The target was a putative integrative and conjugative element protein from Streptococcus.

Target sequence: MTTVDKANNFVIVVERRMTQVYKTLSLIGNLSNKRYYEYSNEEVNELFLKLLDKGNEIKKFFLEYSNSRTEFYEKKRNLSSSFHFLSPKLENEKNDNFREIAESRVSKVFGTMNSIANTAYKPNYDYTNQQVEEIFEGYKNKIVEIKGIYSPLEKFLFSTQSKIIIEK

Starting minibinder sequence: NEERDKLERRLAYLLNKLLDVMLDGDDEERFRELLKDFIQVAKKLYGISEEAFAGVENIEFSPEGFEEFKREMREVFRKAGIEIPLGD

Folding the sequences together gives this model.
């Protein structure tokens, strides 16, 4: 397999898998609607912290484990795709529904992110440091976007001071 | 009101399961069963006709059809003047 083939395969696989991740993260955003679901601040913080931690965990495969067959596969075997809330549950059906669906969707993100680690192994794929940064910055930015749906809109009110300062 | 609230929660649950099953793309029989249930709940809760969902029922069952499924479902509820139980 040529260097060009390895680079093309990287892009094809990563774009497909990251697209899947983004769609699943968007579905986690659908659970924010308090008309149908109920959740605590502790549950929300745990959920999004675990998603961020997963990104950092998988990024290490690109930064630290990509050139050693033994270390790569040892670390790969230790990856988990299972997410379960440690936060206390609320005693109601809306929370039961939230936890069931959120655990399933976060676990799916974990599984897809774990599969992205496979593309870090340099003998099989070719990629740039810029591509790696784009992948994981994009992942983080999407998580921040989705977490914002869980926050009250008043915390995102725009101030006109910035606009006044910028105007000539 | 209790009965209406239960139907609304059921509708939201079914829609989220439909989205999950569509995105997985590996169980069309389950997708079609859930869709039938969803349509019946929508009819009971809001009076939306089964024919209003014809476009949704025609969408290819695959992960590639996921965005079209969401868009067509939003269109059914928009035409009915009803807020869809879907985040965005």
């Amino acid at each position: 397999m040529t260097t060009v083939d390895k680079a093309n395969n990287f892009v094809i696989v990563v774009e497909r898998r990251m697209t899947q991740v983004y769609k699943t993260l968007s579905l986690i955003g659908n659970l924010s609607n308090k008309r149908y679901y109920e959740y605590s601040n502790e549950e929300v913080n745990e959920l999004f912290l675990k998603l961020l931690d997963k990104g950092n965990e998988i990024k290490k495969f690109f930064l630290e484990y990509s050139n050693s067959r033994t270390e790569f596969y040892e670390k790969k075997r230790n990856l988990s795709s299972s997410f379960h809330f440690l936060s206390p549950k609320l005693e109601n059906e809306k929370n039961d529904n939230f936890r069931e669906i959120a655990e399933s969707r976060v676990s799916k993100v974990f599984g897809t992110m774990n599969s992205i680690a496979n593309t870090a192994y340099k003998p099989n794929y070719d990629y740039t440091n810029q591509q790696v940064e784009e992948i994981f910055e994009g992942y983080k930015n999407k998580i921040v976007e989705i977490k914002g749906i869980y926050s009250p809109l008043e915390k995102f009110l725009f101030s006109t001071q910035s606009k006044i300062i910028i105007e000539k | 009101n209790e009965e209406r609230d239960k139907l609304e929660r059921r509708l939201a649950y079914l829609l989220n399961k439909l989205l999950d099953v569509m995105l997985d793309g590996d169980d069309e029989e389950r997708f079609r069963e859930l869709l039938k249930d969803f349509i019946q709940v929508a009819k009971k809760l809001y009076g939306i006709s089964e024919e209003a969902f014809a476009g949704v029922e025609n969408i290819e069952f695959s992960p590639e059809g996921f965005e079209e499924f969401k868009r067509e479902m939003r269109e059914v509820f928009r035409k009915a003047g009803i807020e869809i139980p879907l985040g965005d």

Every structure and outcome described here was computed rather than measured.

The first round combined E8->P and R9->S in the binder's first helix, and the variant underperformed the starting sequence in predicted binding. Binder E8 had only grazed target Y36, whereas R9 had formed a salt bridge with target E93 and rested against K94. The variant could not be placed reliably on the target. Proline may have disturbed the helix, and serine was probably too short to replace the arginine's contacts, but the two effects were not separated.

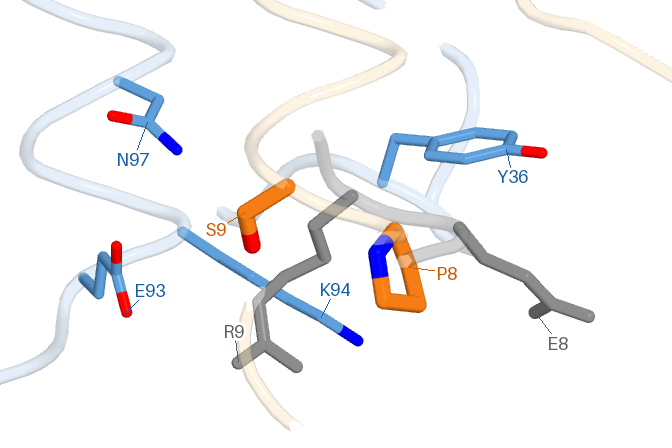
E8->P and R9->S near target Y36, E93, K94 and N97, with old side chains gray, new ones orange and target residues blue. Dashes in these pictures mark polar contacts in a single prediction; the description keeps to bonds found in a majority of the models.

Round two paired E8->V with P85->F, and predicted affinity was severely compromised. Binder P85, in the loop near the end of the chain, had lain against target Y36, a common pairing of proline with an aromatic ring. No dependable model of the new complex emerged. Phenylalanine may have been too bulky there, or valine, a poor helix former, may have unsettled the first helix. The starting design remained the parent sequence.

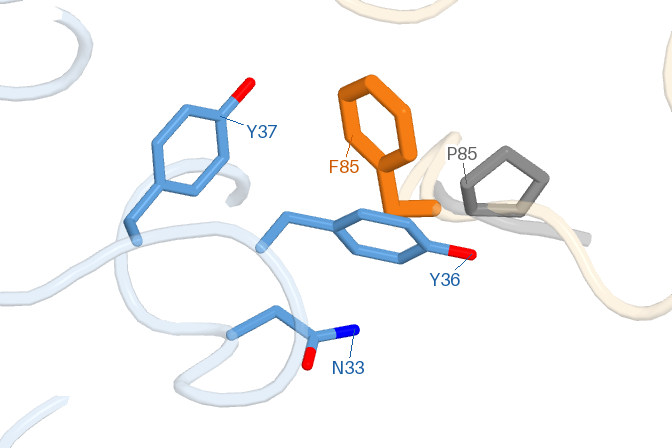
P85->F beside target N33, Y36 and Y37.

In round three the binder took on R9->I and L11->F, both in the first helix, and the result was a large improvement in predicted binding. I9 gave up the salt bridge and lay against target E93 and K94, suggesting that the hydrocarbon stems of these charged residues suited a nonpolar partner. Position 11 made no lasting target contact before or after, so any contribution from it was presumably indirect.

Elsewhere, binder Y13 gained packing against target N97, binder K17 a salt bridge with target E100, and binder L86 a backbone hydrogen bond with target N30. The salt bridge from binder E83 to target R35 disappeared. Neither mutation could be credited alone, and both entered the parent sequence.

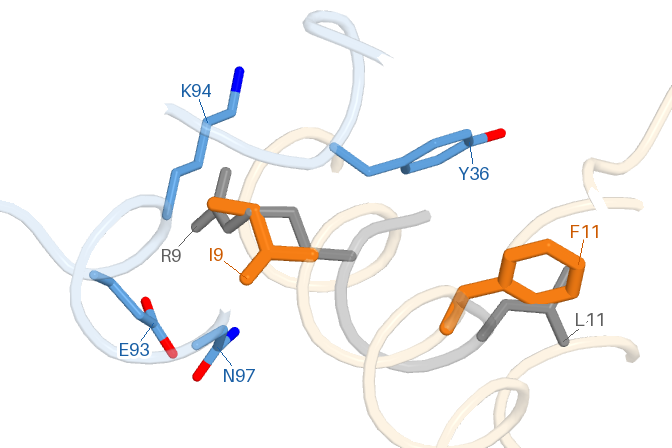
R9->I and L11->F with target Y36, E93, K94 and N97.

The takeaway from round four, E67->D with P85->A, was that modelled binding improved. In the binder's fourth helix, E67 had only brushed target K23, but the shorter aspartate formed a salt bridge with it, perhaps because its charge was better placed. Binder position 85 exchanged packing against target Y36 for a backbone hydrogen bond with N30, possibly helped by a less constrained loop. Target N30 also gained a hydrogen bond with binder N16 and lost the one with L86. Both mutations were kept.

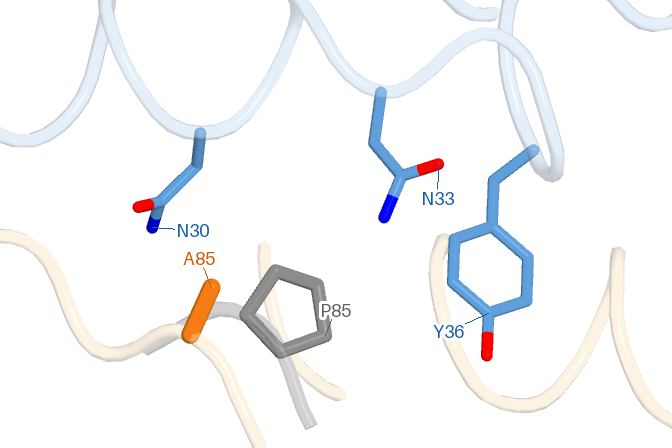
P85->A near target N30, N33 and Y36.

The round-five variant, carrying A85->D and L86->F in the same loop, fell far below the parent sequence in predicted binding. D85 bonded to target N33 in place of N30, and F86 lost the leucine's light touch on target L27 and N30. Backbone hydrogen bonds between binder A12 and target Y37, and between binder G87 and target N30, also vanished. The larger side chains may have shifted the loop away from N30, and neither was retained.

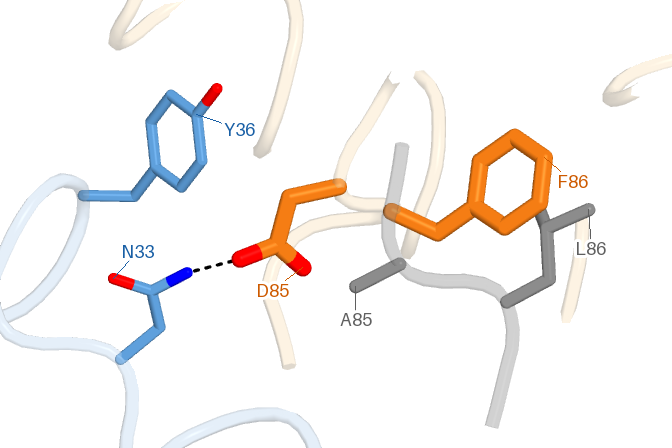
A85->D and L86->F near target N33 and Y36, with the old binder laid onto the new pose.

For N16->E and D20->S, introduced into the first helix in round six, expected affinity improved. Binder N16 had hydrogen-bonded to target N30, Y37 and R105, while D20 had supplied a salt bridge to R105. The longer E16 took over that salt bridge and added packing against target N30 and L31. It lost the bond to Y37 but kept the one to N30, along with the packing and backbone bond to R105.

Binder S20 now hydrogen-bonded to R105, and binder L23 gained a backbone hydrogen bond with target Q20 and packing against T24. In effect, the negative charge moved by one helical turn, where it apparently fitted the target better. The pair joined the parent sequence.

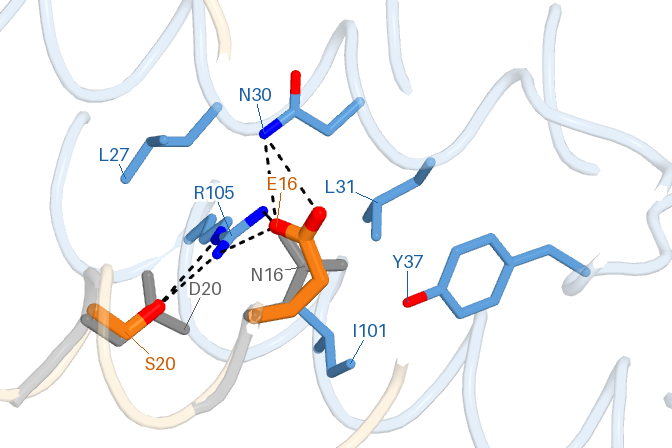
N16->E and D20->S with target L27, N30, L31, Y37, I101 and R105.

When the binder took on K43->E and E64->D in round seven, the result was essentially no change in computed binding. These positions, in the second and fourth helices, had no persistent contact with the target in either form, which probably explained why even a charge reversal mattered little. The parent sequence stood.

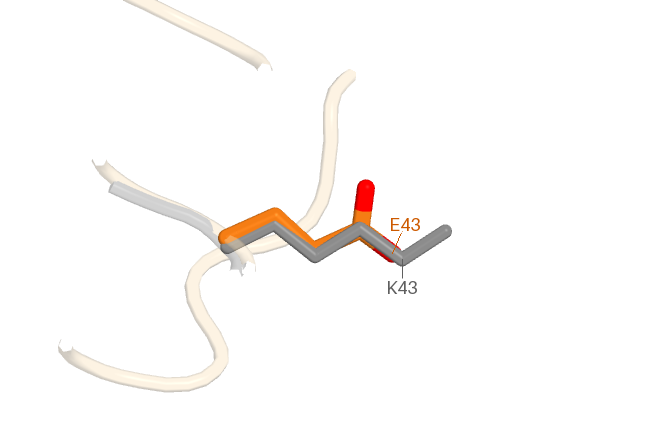
K43->E, with no target residue close enough to be drawn.

Round eight brought E16->Y and F66->T, and predicted binding deteriorated sharply. The mutations removed the carboxylate paired with target R105 and the fourth-helix ring that had covered target K23 and L27. No trustworthy bound arrangement was found, so the new contacts were unknown. Loss of the charge pair, the nonpolar cover or both could have been responsible, and the variant was dropped.

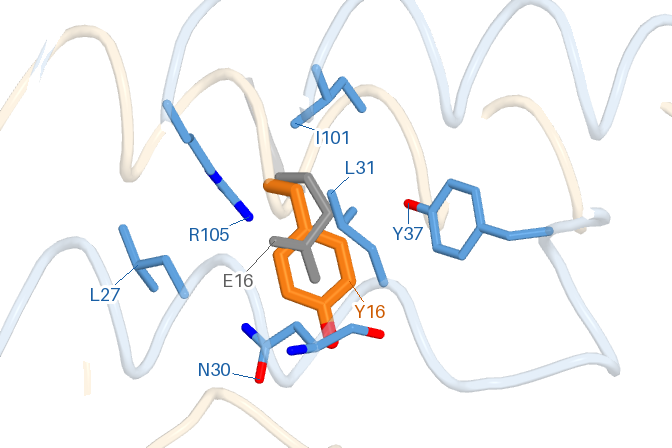
E16->Y laid onto the earlier design's pose, among target L27, N30, L31, Y37, I101 and R105.

In round nine, the predicted binding of the D24->A and E50->P variant paralleled that of the parent sequence. Binder D24, in the first helix, had leaned on target K108 and formed a salt bridge with it, whereas alanine only skimmed target Q20 and K108. Position 50, in the third helix, made no regular contact either way. The salt bridge appeared dispensable, perhaps because it gained little over interactions with water. Neither mutation was adopted.

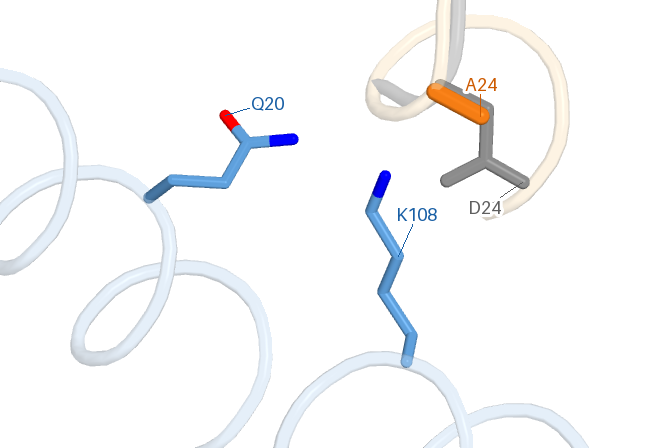
D24->A beside target Q20 and K108.

Expected affinity for E29->A with N58->G, in round ten, was about unaltered. Neither site, in the binder's second and third helices respectively, engaged the target steadily before or after. Glycine often weakens a helix, but no such cost was evident from this pair. The parent sequence was left as it was.

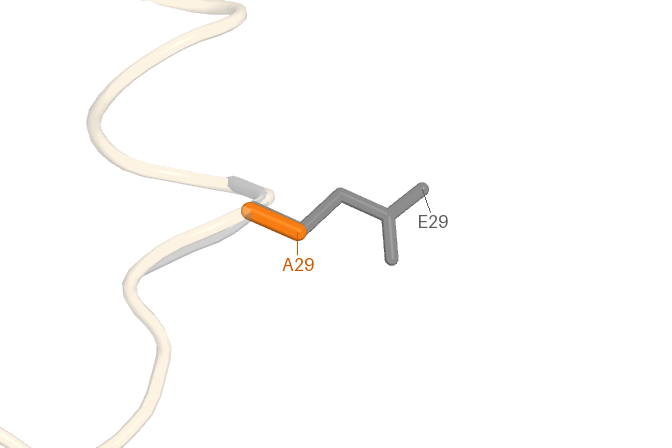
E29->A, with no target residue near enough to appear.

Round eleven gave the binder E16->Y and S20->M, and the result was a heavy loss of predicted binding. Both the salt bridge from E16 and the hydrogen bond from S20 had gone to target R105, and their replacements were bulkier and uncharged. The complex could not be modelled with confidence, leaving lost polar contacts and crowding as plausible causes. Tyrosine at 16 had now featured in two rejected variants, though never alone.

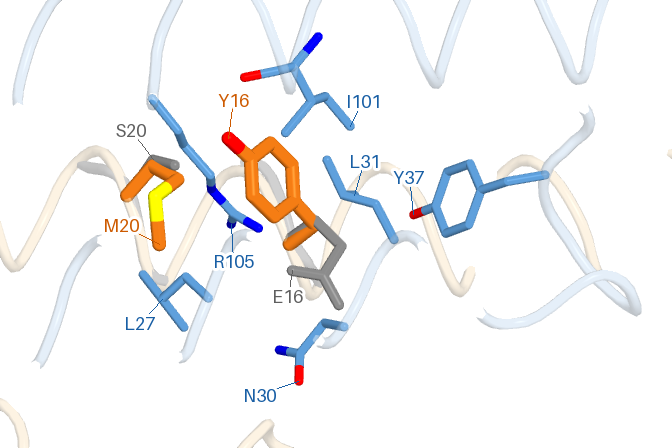
E16->Y and S20->M laid onto the earlier design's pose, with target L27, N30, L31, Y37, I101 and R105.

The takeaway for N1->S with D24->A, in round twelve, was that modelled binding held steady. The binder's first residue had no stable partner on the target in either form. A24 again lost the salt bridge with target K108 and made only glancing contact with Q20, supporting the view that this ion pair contributed little. The parent sequence was retained.

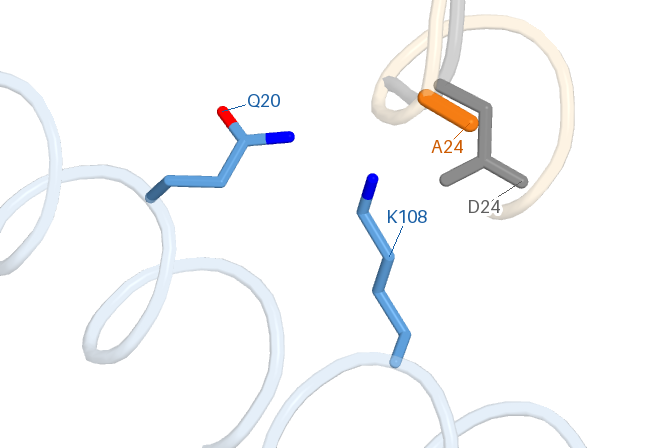
D24->A with target Q20 and K108.

The round-thirteen variant, E16->P with F66->M, greatly underperformed the parent sequence in predicted binding, and it yielded no reliable complex. Proline could not supply the glutamate's salt bridge to target R105 and was liable to bend the first helix. Methionine kept position 66 nonpolar but may have covered target K23 and L27 less well than a flat ring. Their shares of the loss could not be told apart, and both were discarded.

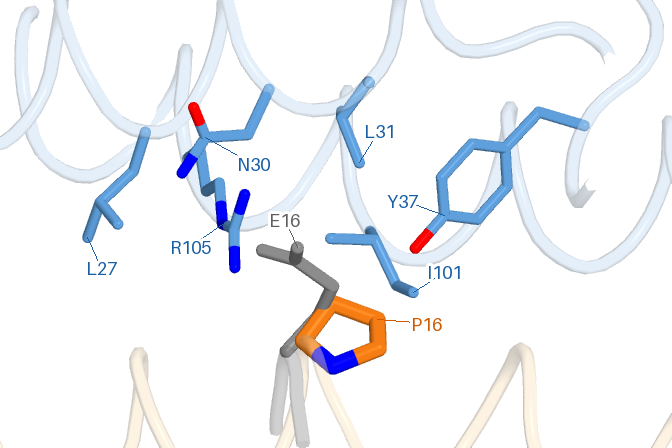
E16->P among target L27, N30, L31, Y37, I101 and R105.

Round fourteen combined D24->A with E64->D, and expected affinity was effectively unaltered. Binder position 64 still lacked a consistent target contact, while A24 traded the salt bridge for faint contact with target Q20 and K108. Alanine at 24 had thus been tolerated alongside three different mutations, without displacing the parent sequence.

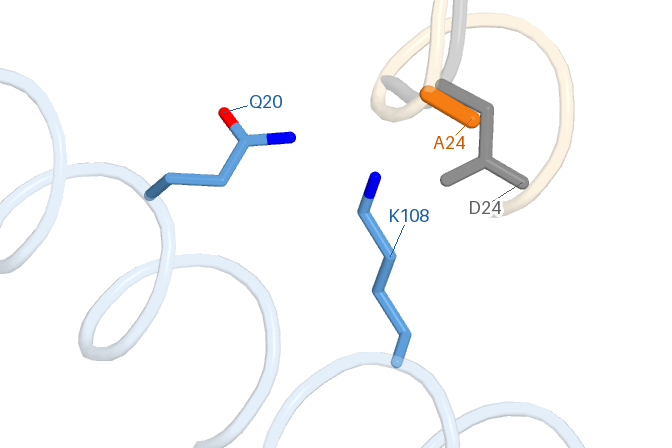
D24->A near target Q20 and K108.

When the binder took on S20->Y and G87->M in round fifteen, the result was a large loss of predicted binding. Y20 lay against target K108 instead of hydrogen-bonding to R105. In the terminal loop, M87 lost the glycine's backbone hydrogen bond with target N30, and binder E16 also ceased to pack against target L31. Either larger residue might have loosened the fit, tyrosine through its bulk or methionine by restricting a backbone that had been flexible. Neither was kept.

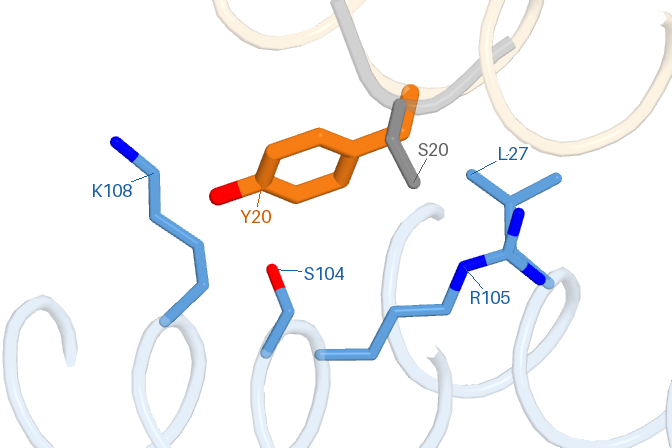
S20->Y with target L27, S104, R105 and K108.

The best design was the parent sequence established in round six, carrying R9->I, L11->F, N16->E, D20->S, E67->D and P85->A. Its predicted binding was far better than that of the starting design, and its interface was modelled with confidence.

Final sequence: NEERDKLEIRFAYLLEKLLSVMLDGDDEERFRELLKDFIQVAKKLYGISEEAFAGVENIEFSPEGFDEFKREMREVFRKAGIEIALGD

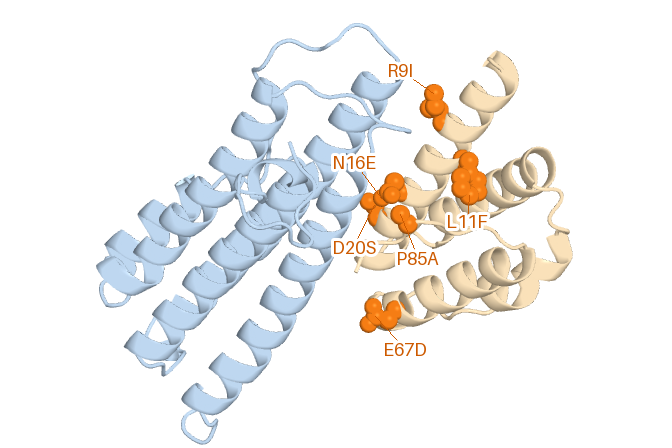
The whole final complex, with the target pale blue, the binder pale orange and side chains that differ from the start as orange spheres.

The predictions favored a first helix with a polar center flanked by packing residues. At the center, binder E16 paired with target R105 and reached N30 and L31, supported by a small hydrogen-bonding serine at 20. On one side, binder I9 met target E93 and K94, A12 met Y36, and the aromatic Y13 met N97, E100 and I101. On the other, binder L19, L23 and F66 offered nonpolar surface to the target helix bearing Q20, K23, T24 and L27. Salt bridges joined binder E8, K17 and D67 to target R35, E100 and K23 respectively, while the one from binder D24 appeared optional.

The predictions also favored small residues at binder positions 85 and 87, with that loop lying close to target N30. They disfavored variants with proline in the first helix, bulky residues at 16 or 20, replacements for F66, or larger side chains at 85 to 87, although each was seen only alongside a second mutation. Rounds that changed only positions away from the interface made little difference.